# Binding a Nudix hydrolase domain: rings among charges

How can a small binder cover greasy side chains when charged ones lie all around them? This site, on a Nudix hydrolase domain-containing protein from Trebouxiophyceae algae, mixes aromatic and aliphatic surfaces with acids, lysines and backbone groups. Burying nonpolar surface generally pays, while burying a polar group without a partner carries a cost.

Target sequence: MLSSLVPDVFASNPVQQPKEQVQIVDENNQPIGSASRKDMREQQLLHRCSFVITRNSQEQVLVQKRVHFKEIYPSFYDPAPGGVVGAGESYEKSAAREIEEEMGISGVSLVRCFEFLYRDKMAQHFGGVFSCVYDGPLRLDPQEVESAEWWDLQDVKKLLQDGPVSPDSKIAFERYLKDCCGGS

Starting binder: MSSRKFTAEELEALAIAIWALYFALEERGSDDAAFKEVMRMRRELRRLWREVDKERGYEDGYRAGRREPRR

Co-folded model of the target and the binder:
């Protein structure tokens, strides 16, 4: 009976399963429980996301374009891509995991920048924002990322003004510009 | 009369327009009825993308195969 094991990604128990259970928090960003991703979205539960701004040694920004089949903001750009923080997962671990899974980035030092609270009619979450410097190759996850390209900072600023940028990514990157790049 | 099919480029432009409307409504503090209209447009956009993806060999937004798309 069980000898007819069909390979199933969910039957394999990978090292980490933070995506199945989302860290739920209170208004002070203190853990209060967990929920499935489905329940978190349906009940608009307050949770955590991590965001990573990636620069290279030429000071360019790695800008993702979301795949067209994403549920939220399909085909939008993310100069500060992010992901949901799993139950019991730290912001730092979530950030490192997301950039490795989505773009093949590893072996970088993540610098903690700031935290913000994001709310709209569909969602609410705290965002932990990090930055890193990376000059290596990319390996994009075709389930999440349509493209990822290095943009000059001037072009990213133009994208923020006129282009389709995910709103939480926009807030994260605009504050990063103000706090870290000298808003002149 | 058969309806005209959209190209992938046209659907990307529609996505941008629908979400630009969402952002404008958020900025103005619009009520729930306005946001329900945006959600209806988003659902219709998803339906249209399914037709385009079938023509390109995608299944439910994922290239033909038995891997389940992430949700």
């Amino acid at each position: 009976m069980l000898s007819s094991l069909v390979p199933d990604v969910f039957a394999s128990n990978p090292v980490q399963q933070p995506k199945e259970q989302v860290q739920i928090v209170d208004e002070n960003n203190q853990p209060i429980g967990s929920a499935s991703r489905k329940d978190m979205r349906e009940q608009q539960l307050l949770h955590r996301c991590s965001f990573v701004i990636t620069r290279n040694s030429q000071e360019q920004v790695l800008v993702q374009k979301r795949v067209h089949f994403k549920e939220i903001y399909p085909s939008f750009y993310d100069p500060a891509p992010g992901g949901v923080v799993g139950a019991g997962e730290s912001y730092e671990k979530s950030a490192a995991r997301e950039i490795e899974e989505e773009m093949g980035i590893s072996g970088v030092s993540l610098v903690r920048c700031f935290e913000f609270l994001y709310r709209d009619k569909m969602a609410q979450h705290f965002g932990g924002v990090f930055s890193c410097v990376y000059d290596g190759p990319l390996r994009l996850d075709p389930q999440e990322v349509e493209s990822a390209e290095w943009w000059d900072l001037q072009d990213v600023k133009k994208l923020l003004q006129d282009g389709p940028v995910s709103p939480d990514s926009k807030i994260a990157f605009e504050r990063y510009l103000k706090d870290c790049c000298g808003g002149s | 009369m058969s309806s005209r099919k959209f190209t992938a480029e046209e659907l990307e432009a529609l996505a941008i327009a629908i979400w630009a409307l969402y952002f404008a409504l958020e900025e103005r503090g619009s009520d729930d009825a306005a946001f329900k209209e945006v959600m209806r447009m988003r659902r219709e956009l998803r339906r249209l993308w399914r037709e385009v993806d079938k023509e390109r060999g995608y299944e439910d937004g994922y290239r033909a195969g038995r891997r389940e798309p992430r949700r």

The binder has 71 residues, with two helices and a tail. Each variant adds mutations to the incumbent, the best design so far, and is compared with it. All structures and outcomes here come from a model's calculations, and none is a laboratory measurement.

## The tail and its neighboring helices

What follows from Y22H + R70Y? Binder Tyr22 rests on target Met122 and hydrogen-bonds to the Lys121 backbone, while the tail's Arg70 forms salt bridges with target Asp141 and Glu144.

Prediction: Affinity is about unchanged. His22 keeps only the Met122 packing and Tyr70 finds no lasting partner. The binder shifts, losing some Phe23 packing and Asp32's salt bridge to target Lys121. The contacts do not explain why this costs so little.

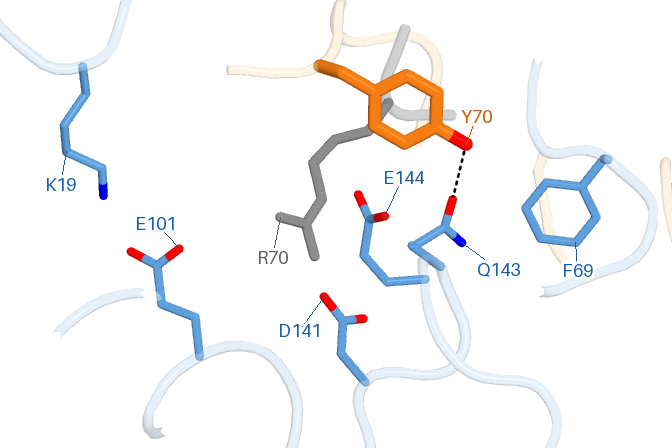
R70Y near target Asp141 and Glu144, with the old side chain gray, the new one orange and target residues blue. Throughout, dashed lines are the polar contacts of just the one model drawn; the discussion ignores those that don't recur across predictions.

What about R70I alone, which puts a branched hydrocarbon in place of that salt-bridging arginine?

Prediction: The variant comes out level with the incumbent. Ile70 makes no stable contact and the binder repositions. These salt bridges may be worth little, perhaps because water competes for exposed charges.

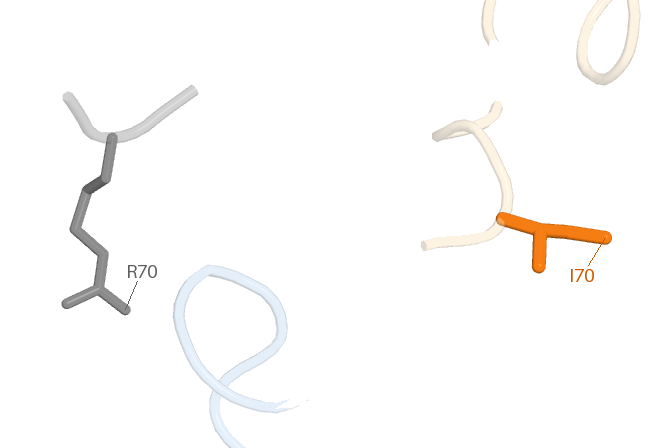
R70I, with the old binder overlaid on the new pose and no target residue near enough to draw.

How does I16R + E68S fare? Binder Ile16 lies against target Pro164, and binder Glu68 has no regular partner.

Prediction: Affinity hardly moves. Arg16 still lies against Pro164, plausibly using its hydrocarbon stem. Ser68 grazes target Glu144, and binder Arg70 loses its bridge to Asp141. The starting design remains the incumbent.

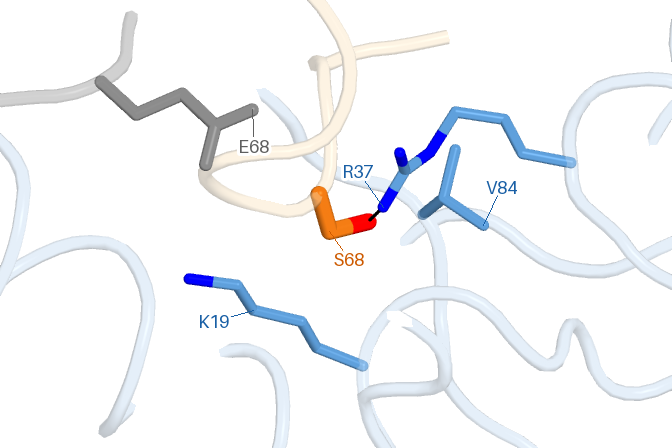
E68S near target Lys19, Arg37 and Val84, with the old binder overlaid on the new pose.

What does R46N + W49Y do? In helix 2, binder Arg46 skims target Phe69, Lys70 and Glu71, and Trp49 packs against target His68.

Prediction: The variant is less likely to bind, by the model, which cannot place it with confidence. Both replacements are smaller and may reach this target loop poorly, but their effects cannot be separated.

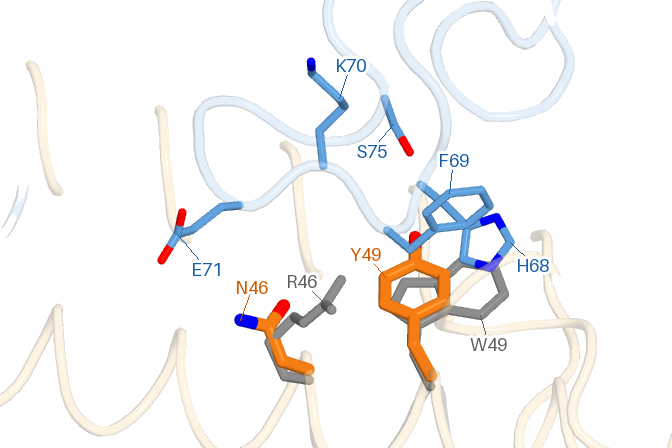
R46N + W49Y beside target His68, Phe69, Lys70 and Glu71.

## Helix 1 near target Tyr73 and Asp120, and the tail

How does F23N + R70Q compare? Binder Phe23 contacts target Tyr73, Phe76 and Pro167, and Arg70 pairs with target Asp141 and Glu144.

Prediction: This variant is predicted to bind more tightly and becomes the incumbent. Asn23 both touches and hydrogen-bonds to target Tyr73, and binder Tyr22 now packs on that ring too. Gln70 has no settled contact. A small amide may suit the tyrosine's hydroxyl better than a bulky phenyl group does.

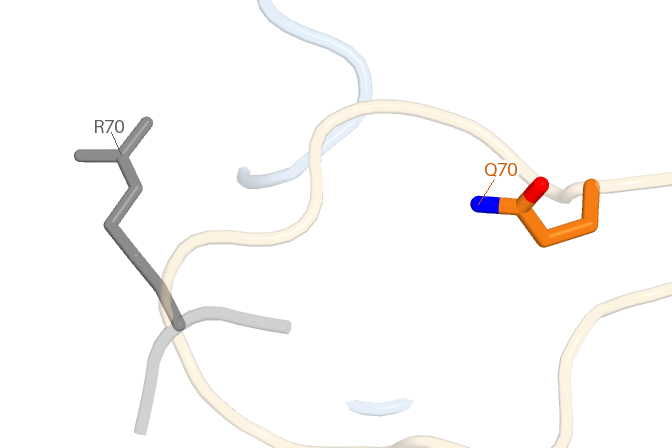
R70Q, with the old binder superposed on the new pose and no target residue within drawing range.

What happens with Q70R, which returns arginine to a tail position where glutamine holds on to nothing?

Prediction: Affinity increases in the model, and the mutation is kept. Arg70 also lacks a steady partner here, so contacts do not explain the gain. The new incumbent differs from the start only by F23N, which shows that this mutation is favorable by itself.

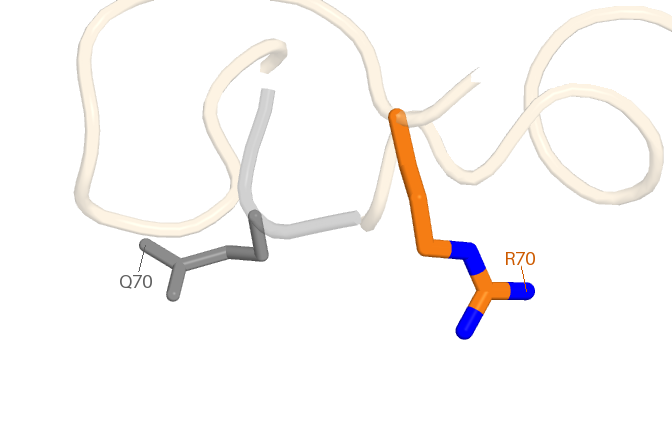
Q70R in an overlay of the old binder on the new pose, with no target residue close enough to show.

What is the effect of E26N + E68D? Binder Glu26 touches target Asp120 and Lys121 and hydrogen-bonds to the Lys121 backbone, with its negative charge close to that of Asp120. Binder Glu68 has no consistent contact.

Prediction: The pair is expected to enhance affinity, and both mutations carry forward. Asn26 keeps the backbone hydrogen bond and the Asp120 contact without the like charge, while Asp68 just brushes target Arg37 and Glu144. Relief of repulsion is a plausible cause, though neither mutation is tested alone.

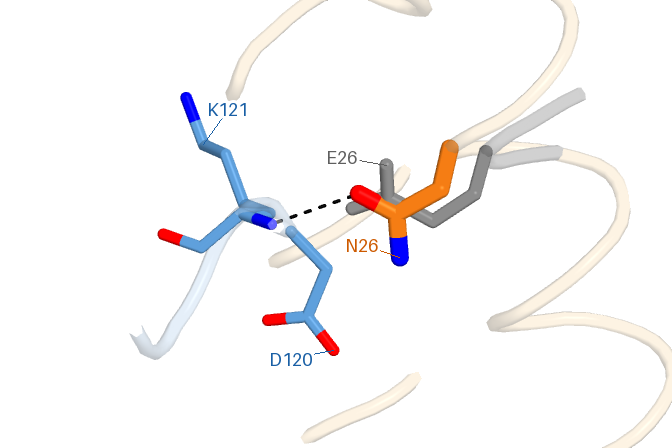
E26N beside target Asp120 and Lys121.

Where does A20Q + Y22F land? Binder Ala20 scarcely reaches target Phe76. Tyr22 now nestles against target Tyr73, Asp120, Lys121 and Met122, hydrogen-bonding to Asp120 and the backbone of Lys121 and Met122.

Prediction: It ties with the incumbent. Phe22 keeps the packing without the hydrogen bonds, Gln20 meets Phe76, and binder Tyr58 reaches target His68. Either the hydrogen bonds add little or the new packing compensates.

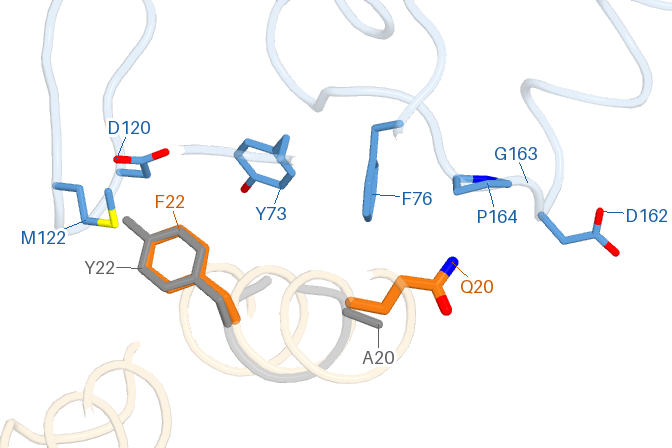
A20Q + Y22F with target Tyr73, Phe76, Asp120 and Met122.

And Y22W + D68V? This enlarges the ring that sits against target Tyr73 and Asp120 through Met122, and replaces the tail aspartate that brushes target Arg37 and Glu144.

Prediction: The variant is predicted to bind much more weakly. Trp22 retains only packing on Lys121 and Met122, binder Met39 loses Met122, and Val68 has no stable partner. The indole may be too large for this spot, although the tail mutation could contribute.

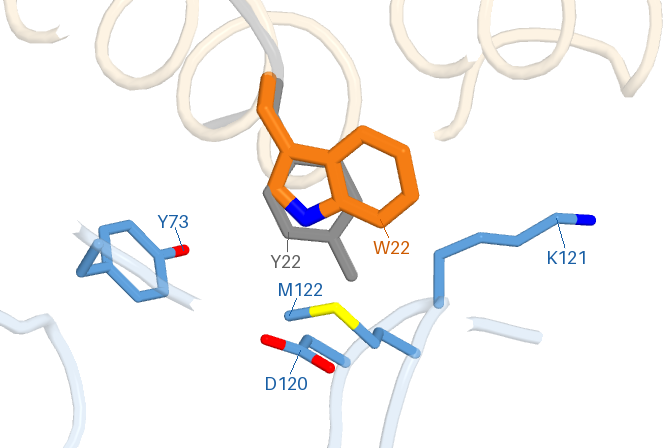
Y22W among target Tyr73, Asp120, Lys121 and Met122.

What comes of A20N + R70Y? Binder Ala20 lies at the edge of target Phe76, and in this incumbent Arg70 forms salt bridges with target Glu98, Glu101, Glu102 and Glu144.

Prediction: Affinity stays roughly the same. Asn20 only grazes Phe76, Tyr70 makes no persistent contact, and the binding position changes. Even this cluster of salt bridges appears dispensable.

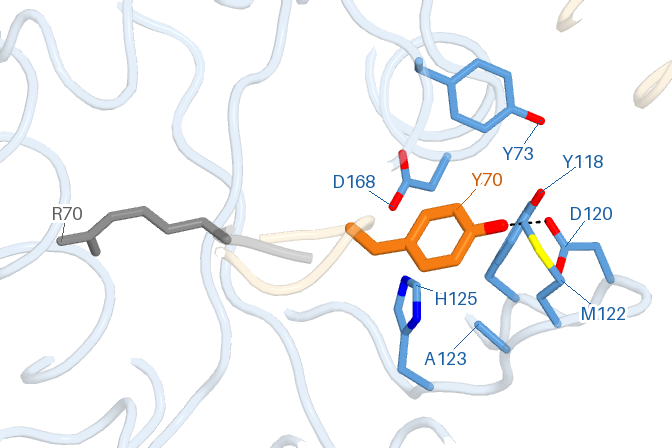
R70Y near target Tyr118, Asp120, His125 and Asp168, with the old binder overlaid on the new pose.

## Around target Lys121 and Lys65, and the tail

How does the model treat F35Q + D68H? Binder Phe35 leans on target Lys121, and Asp68 lightly touches target Arg37 and Glu144.

Prediction: The variant falls far behind in the prediction. Gln35 still meets Lys121 and binder Ser30 gains a backbone hydrogen bond to it, but Tyr22 loses its packing on target Tyr73 and Lys121. The binder's new His68 has no lasting contact. Phe35 may cover the lysine's hydrocarbon stem and support Tyr22, though losing Asp68 could also matter.

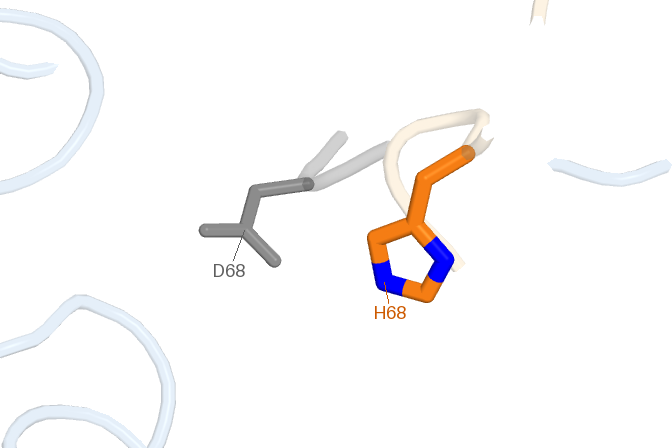
D68H, with the old binder laid over the new pose and no target residue near enough to appear.

What about E12A + F35N? Binder Glu12 forms a salt bridge with target Lys65 and touches Ser75, while Phe35 covers target Lys121.

Prediction: Affinity drops steeply in the model, and no reliable pose emerges. Removing a charge pair and an aromatic contact together may loosen separate anchors, but the share of each is unknown.

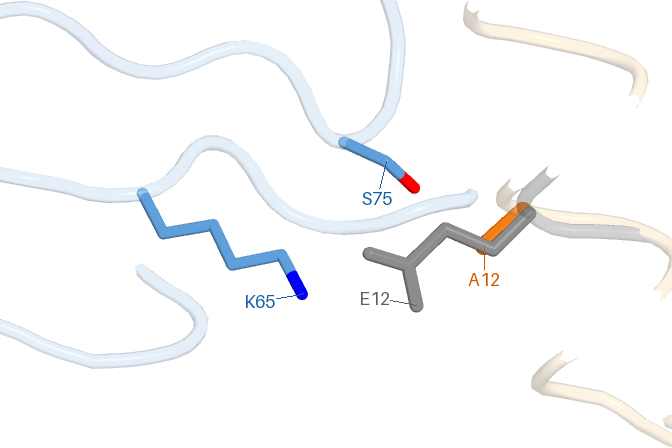
E12A beside target Lys65 and Ser75.

What does Y22F do alone? It removes the hydroxyl from the binder ring that packs on target Tyr73 and Asp120 through Met122 and hydrogen-bonds to that stretch.

Prediction: Affinity is essentially unaffected. Phe22 gives up the hydrogen bonds and the Tyr73 contact but keeps the other packing, and binder Tyr58 gains target His68. The ring's fit seems to matter more than its hydroxyl.

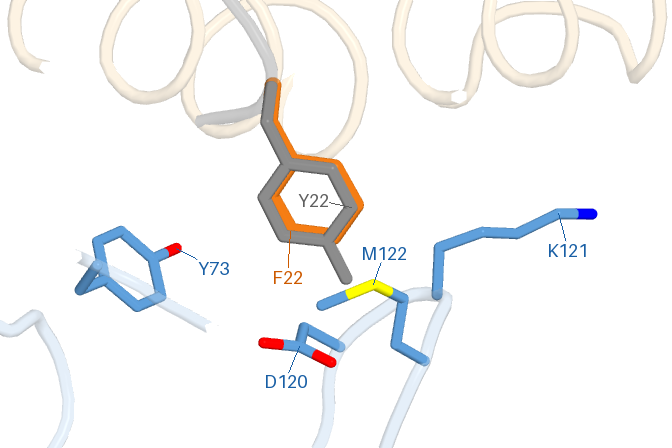
Y22F with target Tyr73, Asp120, Lys121 and Met122.

How does R70Q + R71K turn out? Binder Arg70 pairs with the target's glutamate cluster. Arg71 forms salt bridges with target Asp78 and Asp168 and packs on Phe51, close to the like charge of Arg66.

Prediction: The variant finishes even with the incumbent. Neither replacement holds a steady contact, while binder Tyr58 picks up target His68. The tail's end may be too mobile for its contacts to count for much.

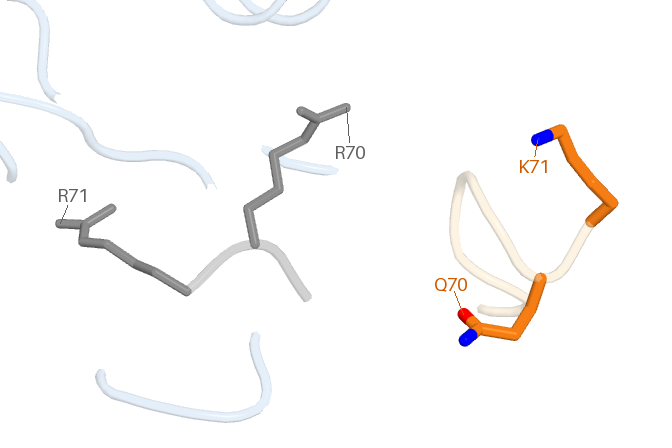
R70Q + R71K, with the old binder superposed on the new pose and no target residue in range.

## Contacts with target Lys65, Glu71, Lys121 and Met122

What results from E12D + R42Y? Binder Glu12 contacts target Lys65 and Ser75, and Arg42 hydrogen-bonds to the backbone of target Glu71.

Prediction: The pair is expected to reduce affinity. Asp12 keeps the salt bridge and hydrogen-bonds to Ser75. Tyr42 bonds to the backbone of target Lys70 and Glu71 and packs on Glu71 and Pro74, while binder Tyr58 reaches target His68. These added contacts do not explain the loss, but the binder shifts, perhaps to accommodate the shorter acid or the new ring.

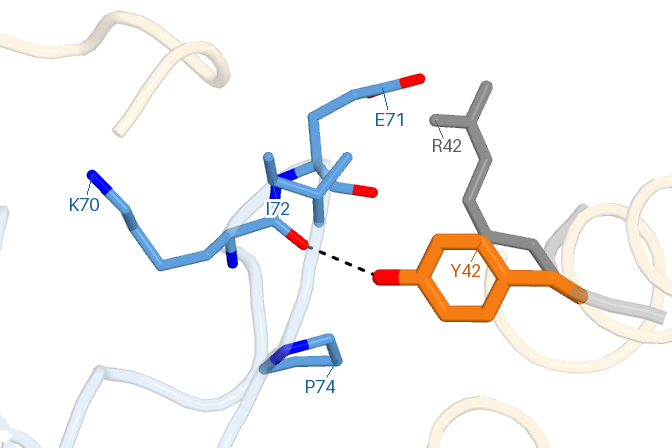
R42Y beside target Lys70, Glu71, Ile72 and Pro74.

How about F35V + R70Y? Binder Phe35 rests on target Lys121, and Arg70 engages the target's glutamates.

Prediction: The model rates binding as less likely. Val35 still touches Lys121 and binder Ser30 adds a backbone hydrogen bond there, but Tyr70 lacks a regular partner and the pose moves. Since earlier variants tolerate R70Y, the smaller side chain at 35 is the likelier cause.

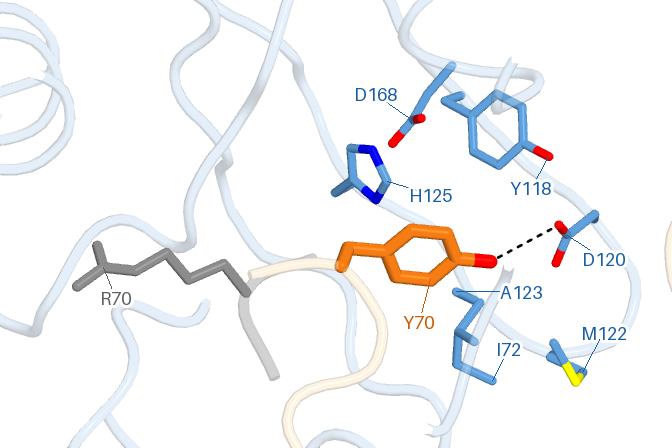
R70Y near target Tyr118, Asp120, His125 and Asp168, in an overlay of the old binder on the new pose.

What changes with M39F, at the binder methionine that packs against target Met122?

Prediction: Affinity holds about steady. Phe39 makes the same contact, suggesting that either a flexible hydrophobic chain or a ring can serve here.

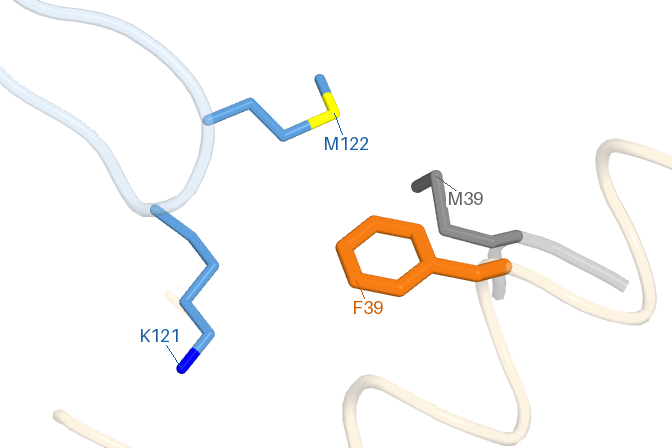
M39F beside target Lys121 and Met122.

What does E12L + R70M bring? Binder Glu12 pairs with target Lys65 and touches Ser75, and Arg70 pairs with the target's glutamates.

Prediction: The variant is far less likely to bind, by the model. Leu12 hardly reaches Lys65 or Ser75, Met70 has no stable contact, and the binder moves. Position 70 accepts several uncharged residues in other variants, so the lost salt bridge at 12 is the stronger suspect.

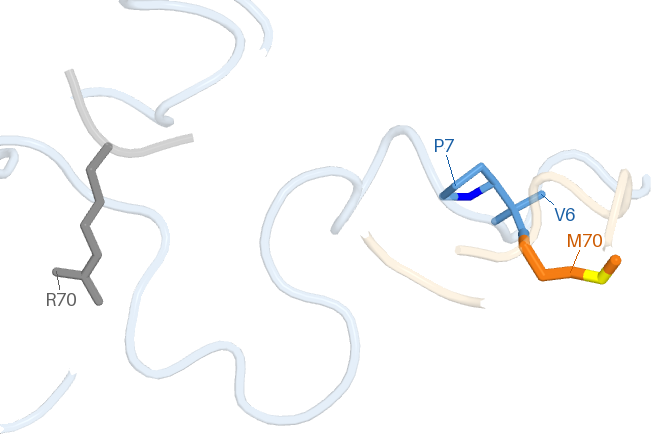
R70M near target Val6 and Pro7.

## The whole interface

The best design carries F23N + E26N + E68D. It comes out far ahead of the start in the prediction, and the model is confident in its interface.

Final binder: MSSRKFTAEELEALAIAIWALYNALNERGSDDAAFKEVMRMRRELRRLWREVDKERGYEDGYRAGRRDPRR

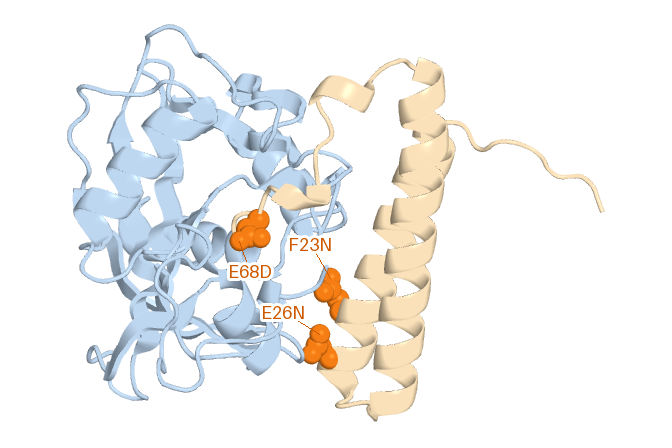
The final complex, with the target pale blue, the binder pale orange and the side chains that differ from the start as orange spheres.

The predictions favor a nonpolar center with well-placed polar partners around it. Binder Trp19, never mutated, packs on target Ile72, Tyr73, Pro74, Phe76 and Met122. Nearby, position 22 suits tyrosine or phenylalanine, Phe35 covers target Lys121, and methionine or phenylalanine at 39 meets target Met122.

Among the polar positions, the model favors Asn23 for hydrogen-bonding to target Tyr73, neutral Asn26 beside target Asp120, and Glu12 opposite target Lys65. Binder Arg42, Arg46 and Trp49 line the target loop from His68 to Glu71 and are best retained, although the evidence comes from paired mutations.

With the same caution, the predictions argue against uncharged residues at binder position 12, tryptophan at 22, an acid at 26, and smaller or polar residues at 35. Asp68 is worth keeping because both variants that replace it fall far behind, though each has another suspect mutation. The tail's Arg70 and Arg71 form conspicuous salt bridges, yet the finished design can lose them with little change in predicted affinity.